# Nanobody substitutions against a Sphingomonas CAP domain-containing protein

Target, a CAP domain-containing protein from Sphingomonas: MLARSARDWARYLARTGKFEHSPDSPWWSGPEGENLWAGTVNYYQPEAMVGLWASEKRAYKAGVFPNNSRTGRVEDVGHYTQLIWEKTGAVGCALERGRNEDFLVCRYTQAGNVLGERPI

Starting nanobody binder, numbered sequentially along the chain: QVQLVESGGGLAKPGGSLRLSCVATGTTSSYEIMGWYRQAPGKDRELVAEITSDGRTNYADSVKGRFTISRDDAKNAVYLQMSDLKSEDTAVYYCNIQLFRGGAGGLRAQVYWGQGTRVTVSS

A model of the two together, with the target as the first chain:
Amino acid sequence: MLARSARDWARYLARTGKFEHSPDSPWWSGPEGENLWAGTVNYYQPEAMVGLWASEKRAYKAGVFPNNSRTGRVEDVGHYTQLIWEKTGAVGCALERGRNEDFLVCRYTQAGNVLGERPI
Amino acid sequence: QVQLVESGGGLAKPGGSLRLSCVATGTTSSYEIMGWYRQAPGKDRELVAEITSDGRTNYADSVKGRFTISRDDAKNAVYLQMSDLKSEDTAVYYCNIQLFRGGAGGLRAQVYWGQGTRVTVSS
């Protein structure tokens, strides 16, 4: 389920070159959480892609979502907060190659990034 | 569009020094990672050195202690000071920059390459 939904969206991004969350998994209000990564084709390995999401830890502060960024912008930590989200029990990912970029999509259930909840 | 202009390559004797420069144009943003790669004939392109926007460096083992990377964000420039050059350092050197953009739509990473500058170390 999660891997298939991630694959469908990653194929869409790869086919179109667009970089946007799926309409049925908006970043902090959908039934599935979604982390997106795009980057220069054939340059980044999946471990590096996830590592870039995880690197947002530098700006993360504990607290109630969306107040988890030392920068004042939740966008600077929102991939990391989904990665560490305690209630999230499942993840499914897909990597698809577009013309100029590789696209990684990961879907999460129970969705993280819930307004008013703590990631941990 | 982002363009990278390399300079400073050329011929050196073993034990000599060269300083490579790379200037990025086409944006006013600071790049997250700037660096140098090299490709010797018949070999794959390999990382030589890279430097992050907060000043952390990473060097290939083969150049540690001999090469120094630095950056000047006011000029959008990255430099490679090469000292104690060896014949094994002969290669085309490529400037590399990476721009990371995060946001509500996801994290995006883009890589730009220079055209290359040749370094030849021979006696």
């Amino acid at each position: 389920m999660l891997a298939r939904s991630a694959r469908d969206w990653a194929r869409y991004l790869a086919r179109t070159g667009k970089f946007e969350h799926s309409p049925d998994s908006p970043w902090w209000s959908g039934p599935e959480g979604e982390n997106l990564w795009a980057g220069t084709v054939n340059y980044y390995q999946p471990e590096a892609m996830v590592g870039l999401w995880a690197s947002e830890k530098r700006a993360y502060k504990a607290g109630v979502f969306p107040n988890n960024s030392r920068t004042g912008r939740v966008e600077d930590v929102g991939h990391y907060t989904q990665l560490i989200w305690e209630k999230t029990g499942a993840v499914g990912c897909a990597l698809e190659r577009g013309r100029n970029e590789d696209f990684l999509v990961c879907r999460y259930t129970q969705a993280g990034n819930v307004l008013g909840e703590r990631p941990i | 569009q982002v363009q990278l202009v390399e300079s400073g390559g050329g011929l050196a004797k073993p034990g000599g020094s060269l300083r490579l420069s790379c200037v990025a144009t086409g944006t006013t943003s600071s790049y997250e990672i700037m660096g140098w790669y090299r490709q010797a004939p018949g070999k794959d392109r390999e990382l030589v050195a890279e430097i992050t926007s907060d000043g952390r460096t990473n060097y290939a083992d083969s150049v540690k202690g001999r090469f120094t990377i630095s950056r000047d964000d006011a000029k959008n420039a990255v430099y490679l000071q090469m000292s104690d050059l060896k014949s094994e350092d002969t290669a085309v050197y490529y400037c590399n920059i990476q721009l990371f953009r995060g946001g509500a739509g996801g994290l995006r990473a883009q890589v730009y390459w220079g055209q290359g500058t040749r370094v030849t170390v021979s006696s």

All structures and outcomes here are computed predictions, and none is measured.

## G105S/G106Y/L107R

In the binder's CDR3 loop, G105 and G106 graze the target around F19 and H21. Binder L107 rests against target W37, L52 and W53, and forms backbone hydrogen bonds with L36 and A38.

This form is predicted to grip the target less tightly than the starting design, which is kept. No reliable pose emerges. A charge at a hydrophobic site is a plausible cause, although the glycine replacements may contribute.

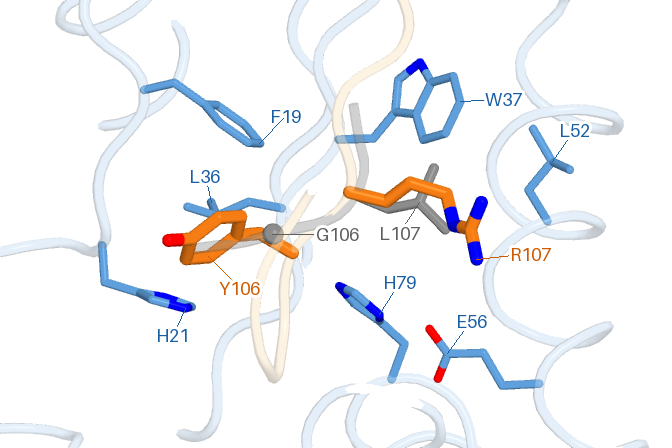
Binder L107R and G106Y near target F19, W37 and L52, with old side chains gray, new ones orange and target residues blue. In every panel, a dashed line is a polar contact in that particular model; the discussion ignores those that don't recur across predictions.

## G105F/L107V

Binder G105 lightly touches target F19, E20, H21 and L36, while binder L107 occupies the hydrophobic patch at target W37.

The modelled interaction loses strength against the starting design, and the variant is dropped. Its placement is uncertain, so contacts cannot show whether the added ring or the shorter side chain is responsible.

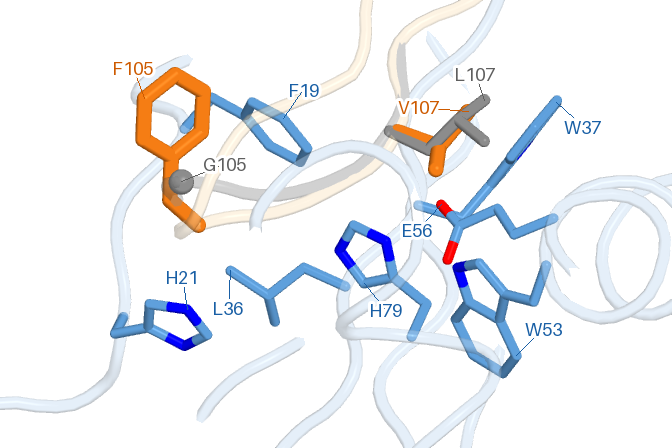
Binder L107V and G105F near target F19, H21, W37 and W53.

## G102R

Binder G102, in CDR3, makes no consistent contact with the target.

The G102R variant shows better predicted binding and becomes the best design so far. The arginine forms a salt bridge with target E56, lies against D76, and hydrogen-bonds to S55 and the L52 backbone. Its own backbone bonds to target R73. Reaching this acidic patch with a long, positive side chain apparently outweighs a lost contact between binder A104 and target W27.

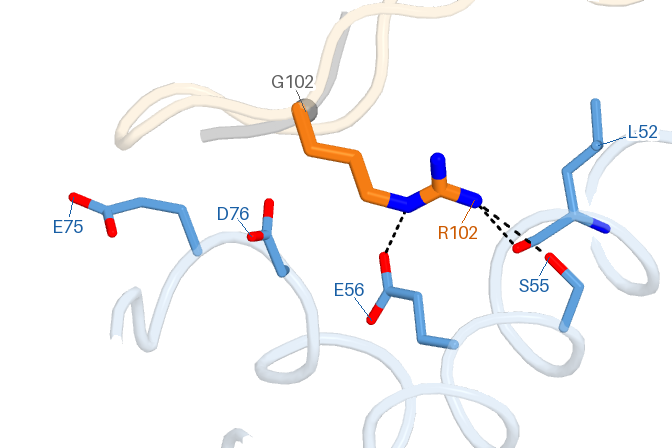
Binder G102R near target L52, S55, E56 and D76.

## N96D/R108S/Q110R

In CDR3, binder R108 lies against target F19 and A38 and forms a salt bridge with E101. Binder N96 grazes target Y43, and binder Q110 grazes target T40 and Y44.

Of the best design so far and this variant, the better predicted binder is the former, by a wide margin. The variant has no dependable pose. Losing the packing and charge of R108 is a likely cost, but it is not tested alone.

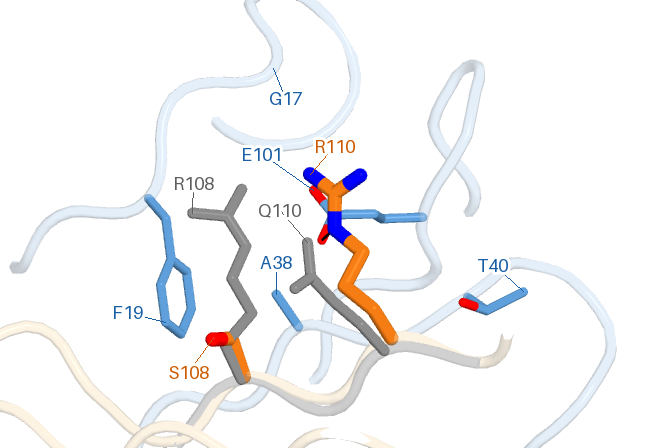
Binder R108S and Q110R near target F19, A38, T40 and E101.

## A104R/G105E/Q110H

Binder A104, in CDR3, hydrogen-bonds through its backbone to target H21. Binder G105 and Q110 only brush the target, near F19 and T40 respectively.

This form is expected to grip the target more tightly, and all three substitutions are carried forward. Binder R104 keeps the backbone bond and adds a salt bridge with target E75. Binder E105 rests on target F19 and bonds through its backbone to H21, while binder H110 meets target G39 and hydrogen-bonds to E101. Any of these added contacts could underlie the gain.

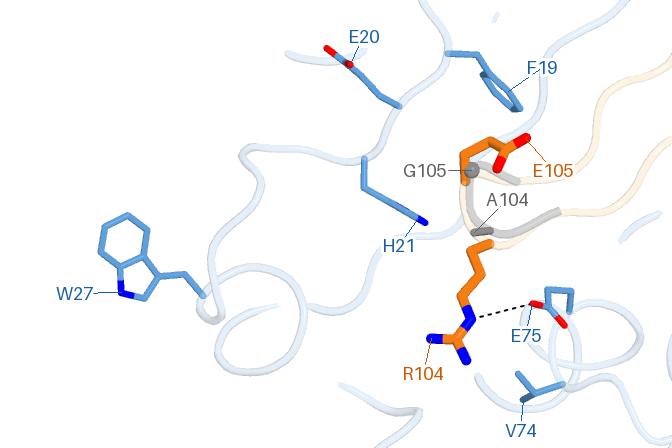
Binder A104R and G105E near target F19, H21 and E75.

## F100V/G106A/R108K

In CDR3, binder F100 contacts target Y44 and L52, and binder G106 skims target F19, L36 and H79. Binder R108 pairs with target E101.

The computed interaction loses much strength against the best design so far, which stands. Binder V100 keeps target L52 but loses Y44, binder A106 meets target F19 and L36, and binder K108 retains the arginine's contacts. Binder framework residues Y37 and W113 lose target Y43, although binder D54 gains a salt bridge with target R58. Poorer coverage of the two target tyrosines may explain the loss, as may a loop that needs glycine at 106.

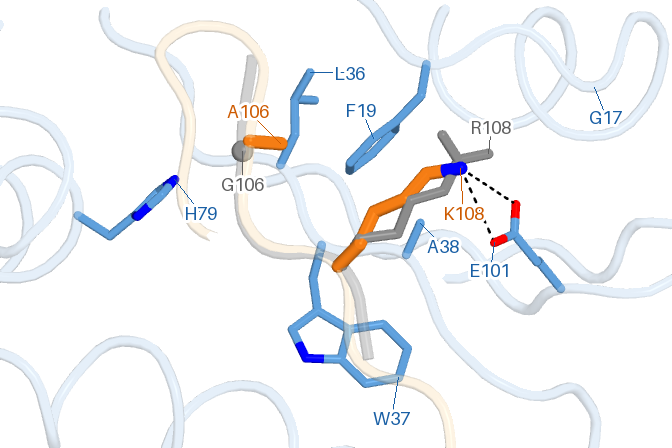
Binder R108K and G106A near target F19, L36, A38 and E101.

## E32N

Binder E32, in CDR1, has no stable target contact.

The E32N variant shows essentially unchanged predicted binding and is not adopted. The asparagine also makes no lasting contact, consistent with a position outside the interface.

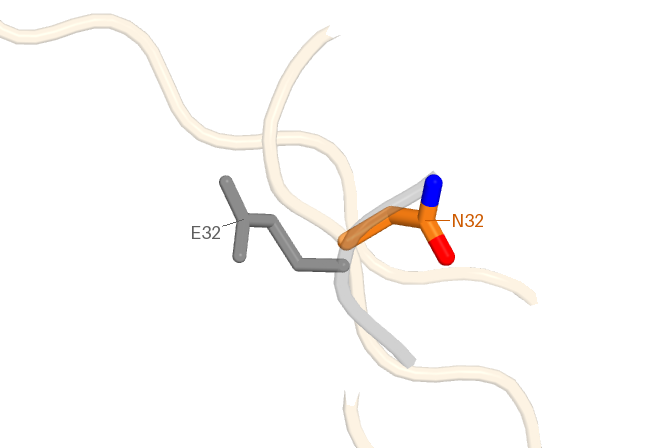
Binder E32N, with no target residue close enough to draw.

## N96I/Q98F

Binder N96 lightly touches target Y43. Nearby in CDR3, binder Q98 lies against target Y43 and Y44 and hydrogen-bonds to both.

Between this variant and the best design so far, the prediction favors the existing design. Binder I96 remains peripheral, and F98 contacts only target Y43, without either hydrogen bond. Binder Y37 and W113 also lose that tyrosine. A nonpolar ring probably cannot replace the glutamine amide, though N96I may share the cost.

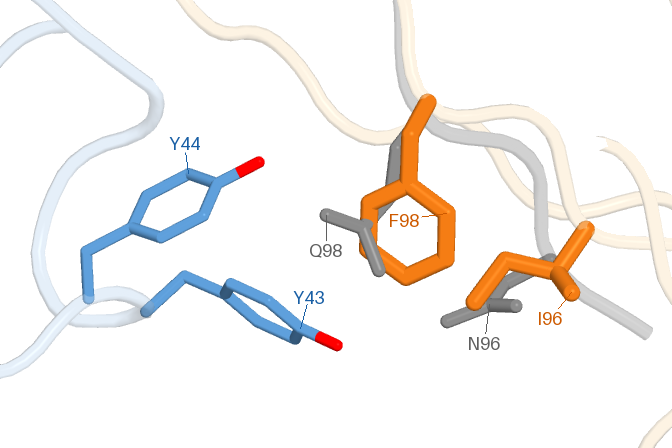
Binder Q98F and N96I near target Y43 and Y44.

## V111A

Binder V111, late in CDR3, contacts target T40 and Y43, and its backbone hydrogen-bonds to T40.

The V111A form is predicted to grip the target about as tightly, and valine is kept. Alanine preserves the backbone bond and the Y43 contact, which suggests that the larger side chain is dispensable. Elsewhere, binder Y37 loses its bond to target Y43, and binder D54 pairs with target R58.

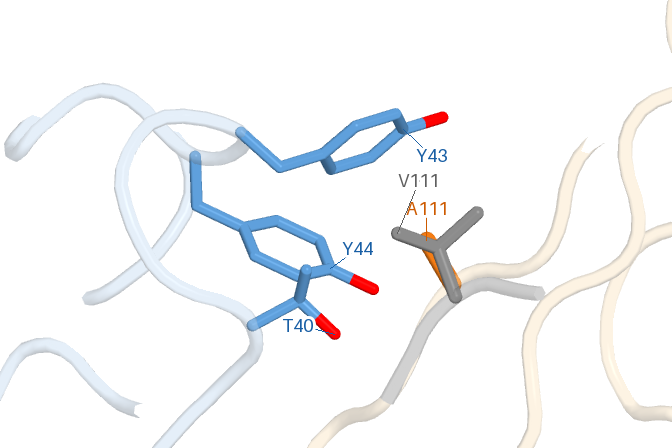
Binder V111A near target T40, Y43 and Y44.

## F100Y/L107I

Binder F100 sits against target Y44 and L52, and binder L107 against target W37, L52 and W53.

The modelled interaction roughly keeps the strength of the best design so far, which is retained. Both new residues preserve their predecessors' contacts, and binder I107 also reaches target H79, while binder Y37 and W113 lose target Y43. These sites seem to accept similar aromatic and aliphatic side chains, respectively.

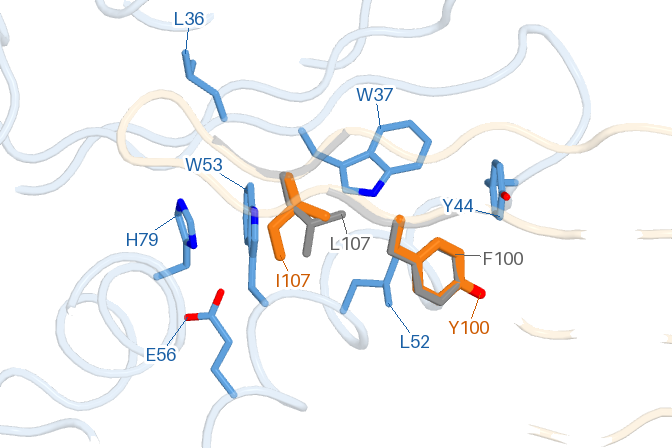
Binder L107I and F100Y near target W37, Y44, L52 and W53.

## R104I/E105Y

Binder R104 forms a salt bridge with target E75, and binder E105 rests on target F19. Both bond through their backbones to target H21.

The variant shows poorer predicted binding and is set aside. Binder I104 keeps its backbone bond and touches target W27 and E75, but cannot pair charges. Binder Y105 contacts target F19 and E20 but loses the bond to H21. The extra packing apparently fails to repay the lost polar contacts.

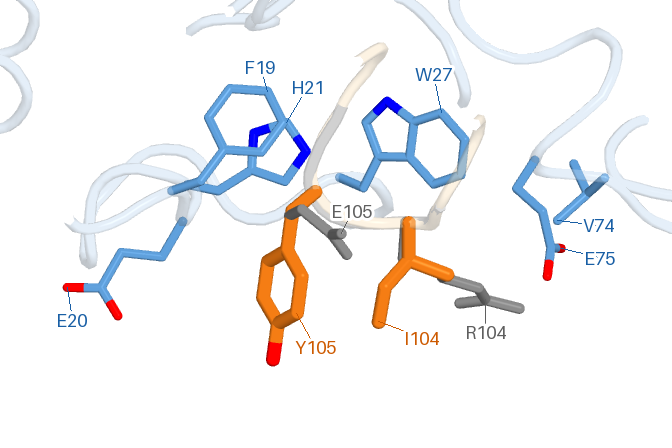
Binder R104I and E105Y near target F19, E20, H21, W27 and E75.

## T28I/E32N/V111A

Binder T28 and E32, in CDR1, lack persistent target contacts, whereas binder V111 meets target T40 and Y43.

Of this variant and the best design so far, neither is the clearly better predicted binder, so nothing is carried forward. The CDR1 positions remain unengaged, and binder A111 keeps its backbone bond to target T40. Binder Y37 and Q98 lose their hydrogen bonds to target Y43, suggesting that these bonds are not essential.

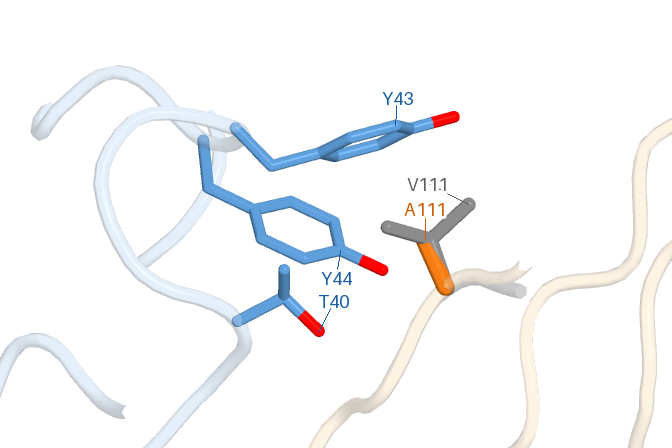
Binder V111A near target T40, Y43 and Y44.

## Q98I

Binder Q98 engages target Y43 and Y44 through both packing and hydrogen bonds.

The Q98I form is predicted to grip the target far less tightly, so glutamine stays. Isoleucine retains only packing against Y43, and binder R102 loses its bonds to target L52 and S55. This single substitution isolates position 98, where the amide probably both secures target Y44 and helps position the loop.

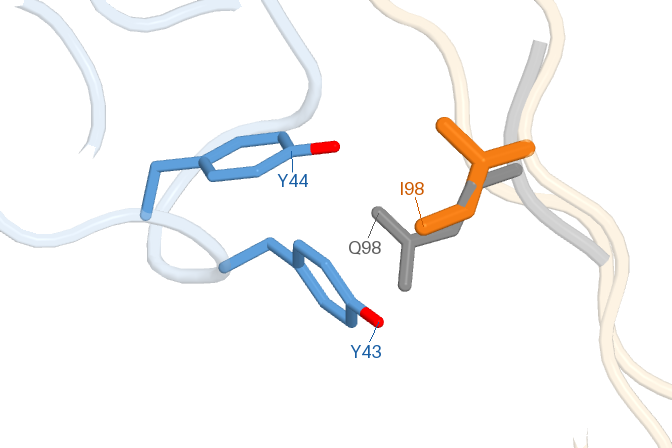
Binder Q98I near target Y43 and Y44.

## G103N/R104K/L107V

In CDR3, binder G103 grazes target E75, the salt-bridge partner of binder R104. Binder L107 covers target W37, L52 and W53.

The computed interaction about matches the strength of the best design so far, which stands. Binder N103 makes only glancing contacts, and K104 exchanges target E75 for W27 while keeping its bond to H21. Binder V107 preserves the leucine's contacts and adds target H79, and binder E105 gains contacts with target E20 and H21. Valine thus seems acceptable here, and the E75 salt bridge replaceable.

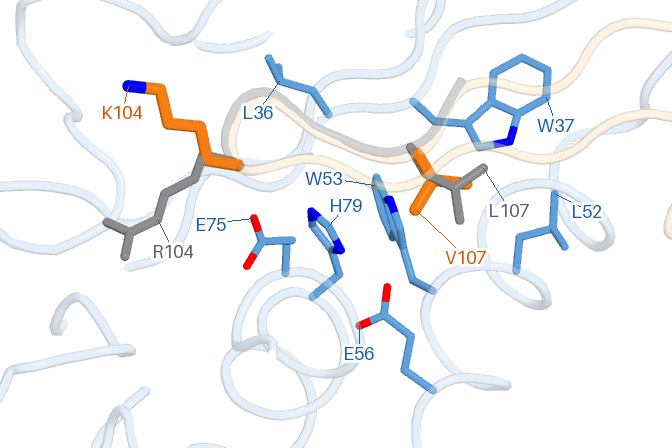
Binder L107V and R104K near target W37, L52, W53 and E75.

## E105Y/V111A

Binder E105 lies on target F19 with a backbone bond to H21, and binder V111 contacts target T40 and Y43.

The variant shows poorer modelled binding and is dropped. Binder Y105 again gains target E20 but loses the H21 bond. Binder A111 keeps its backbone bond, while Y37 and Q98 lose their bonds to target Y43. Because V111A alone changes little, E105Y is the likelier cause, perhaps because its ring displaces the loop.

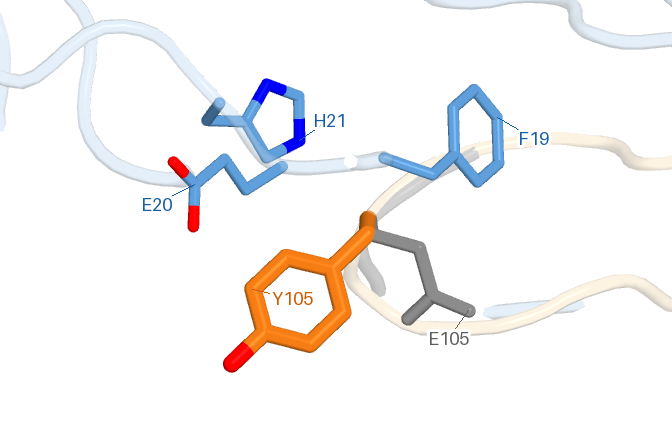
Binder E105Y near target F19, E20 and H21.

## Q98P/G103F/H110Q

Binder Q98 bonds to target Y43 and Y44, and binder G103 brushes target E75. Binder H110 touches target G39 and bonds to E101.

Of the two designs, the best so far remains by far the better predicted binder. Binder P98 and Q110 make only faint contacts, and R102 loses its hydrogen bonds to target L52, S55 and R73. New contacts from binder F103 to target F19 and H79, and others from binder R104 and E105, do not compensate. The resemblance to Q98I suggests that losing the glutamine contributes heavily.

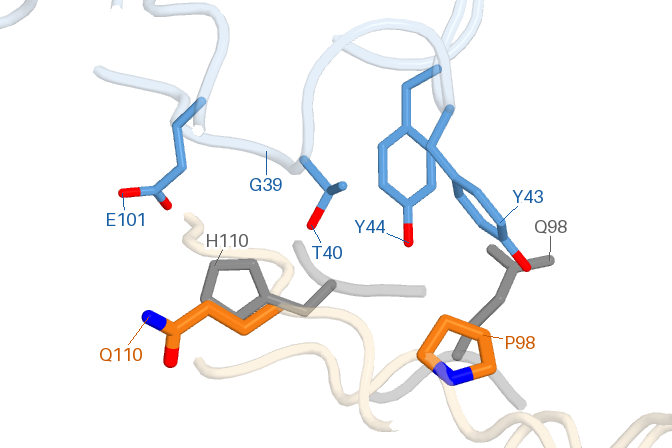
Binder H110Q and Q98P near target G39, Y43, Y44 and E101.

## F100Y/R104E/G106D

Binder F100 contacts target Y44 and L52, binder R104 pairs with target E75, and binder G106 skims target F19, L36 and H79.

This form is expected to grip the target far less tightly and is discarded. It cannot be placed reliably. Since F100Y is tolerated in an earlier variant, the acids are the likelier causes: binder E104 could repel target E75, and binder D106 would bring charge to a largely nonpolar surface.

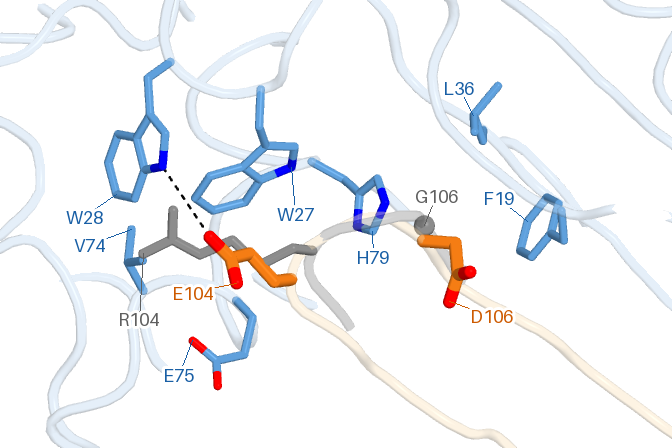
Binder R104E and G106D near target F19, L36, E75 and H79.

## Y31D/E32N

Binder Y31 and E32, both in CDR1, have no sustained contact with the target.

The modelled interaction gains strength over the best design so far, and both substitutions are kept. Neither new residue steadily touches the target, so direct contacts do not explain the gain. As E32N alone changes little, Y31D or the combination is probably responsible.

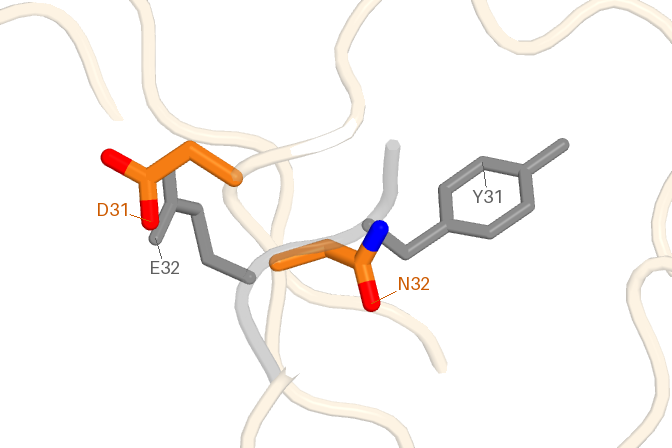
Binder Y31D and E32N, with the old binder laid onto the new pose and no target residue close enough to draw.

## Y31D/E32N/G102R/A104R/G105E/Q110H

The best design overall carries these six substitutions and is predicted to bind far better than the starting design, with a confidently modelled interface.

Final sequence: QVQLVESGGGLAKPGGSLRLSCVATGTTSSDNIMGWYRQAPGKDRELVAEITSDGRTNYADSVKGRFTISRDDAKNAVYLQMSDLKSEDTAVYYCNIQLFRRGREGLRAHVYWGQGTRVTVSS

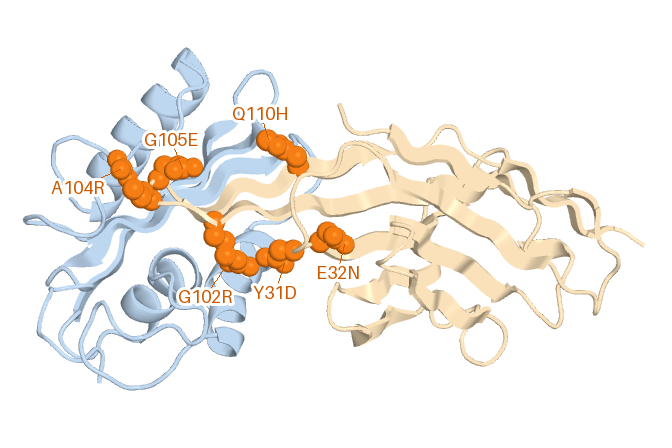
The whole final complex, with the target pale blue, the binder pale orange and side chains that differ from the start as orange spheres.

The predictions favor an interface carried by CDR3, with the backbone of binder residues 107, 109 and 111 hydrogen-bonded along the target strand from L36 to T40. Binder position 107 suits an aliphatic side chain against target W37, L52 and W53: leucine or, in the combinations tried, isoleucine or valine. Binder A109 lies against target W37 and Y44, and position 111 accepts valine or alanine. Near target Y43, Y44 and L52, the preference is for glutamine at binder 98 and probably an aromatic ring at 100.

Around this core, the predictions favor partners for the target's acidic residues. The clearest case is binder R102 with target E56. Binder R108 and H110 near target E101, and binder R104 near target E75, are supported only by combined substitutions, and R104 ends up packing without its salt bridge. Binder E105 covers target F19 while its backbone bonds to H21, and the binder's D31/N32 pair helps for no evident structural reason.

The predictions argue against nonpolar replacements for binder Q98 and, less directly, aromatic residues at 105. Variants that replace G106, put a charge at 107, shrink F100, remove the positive charge at 108 or make 104 acidic also fare worse, although none of those changes is tested alone.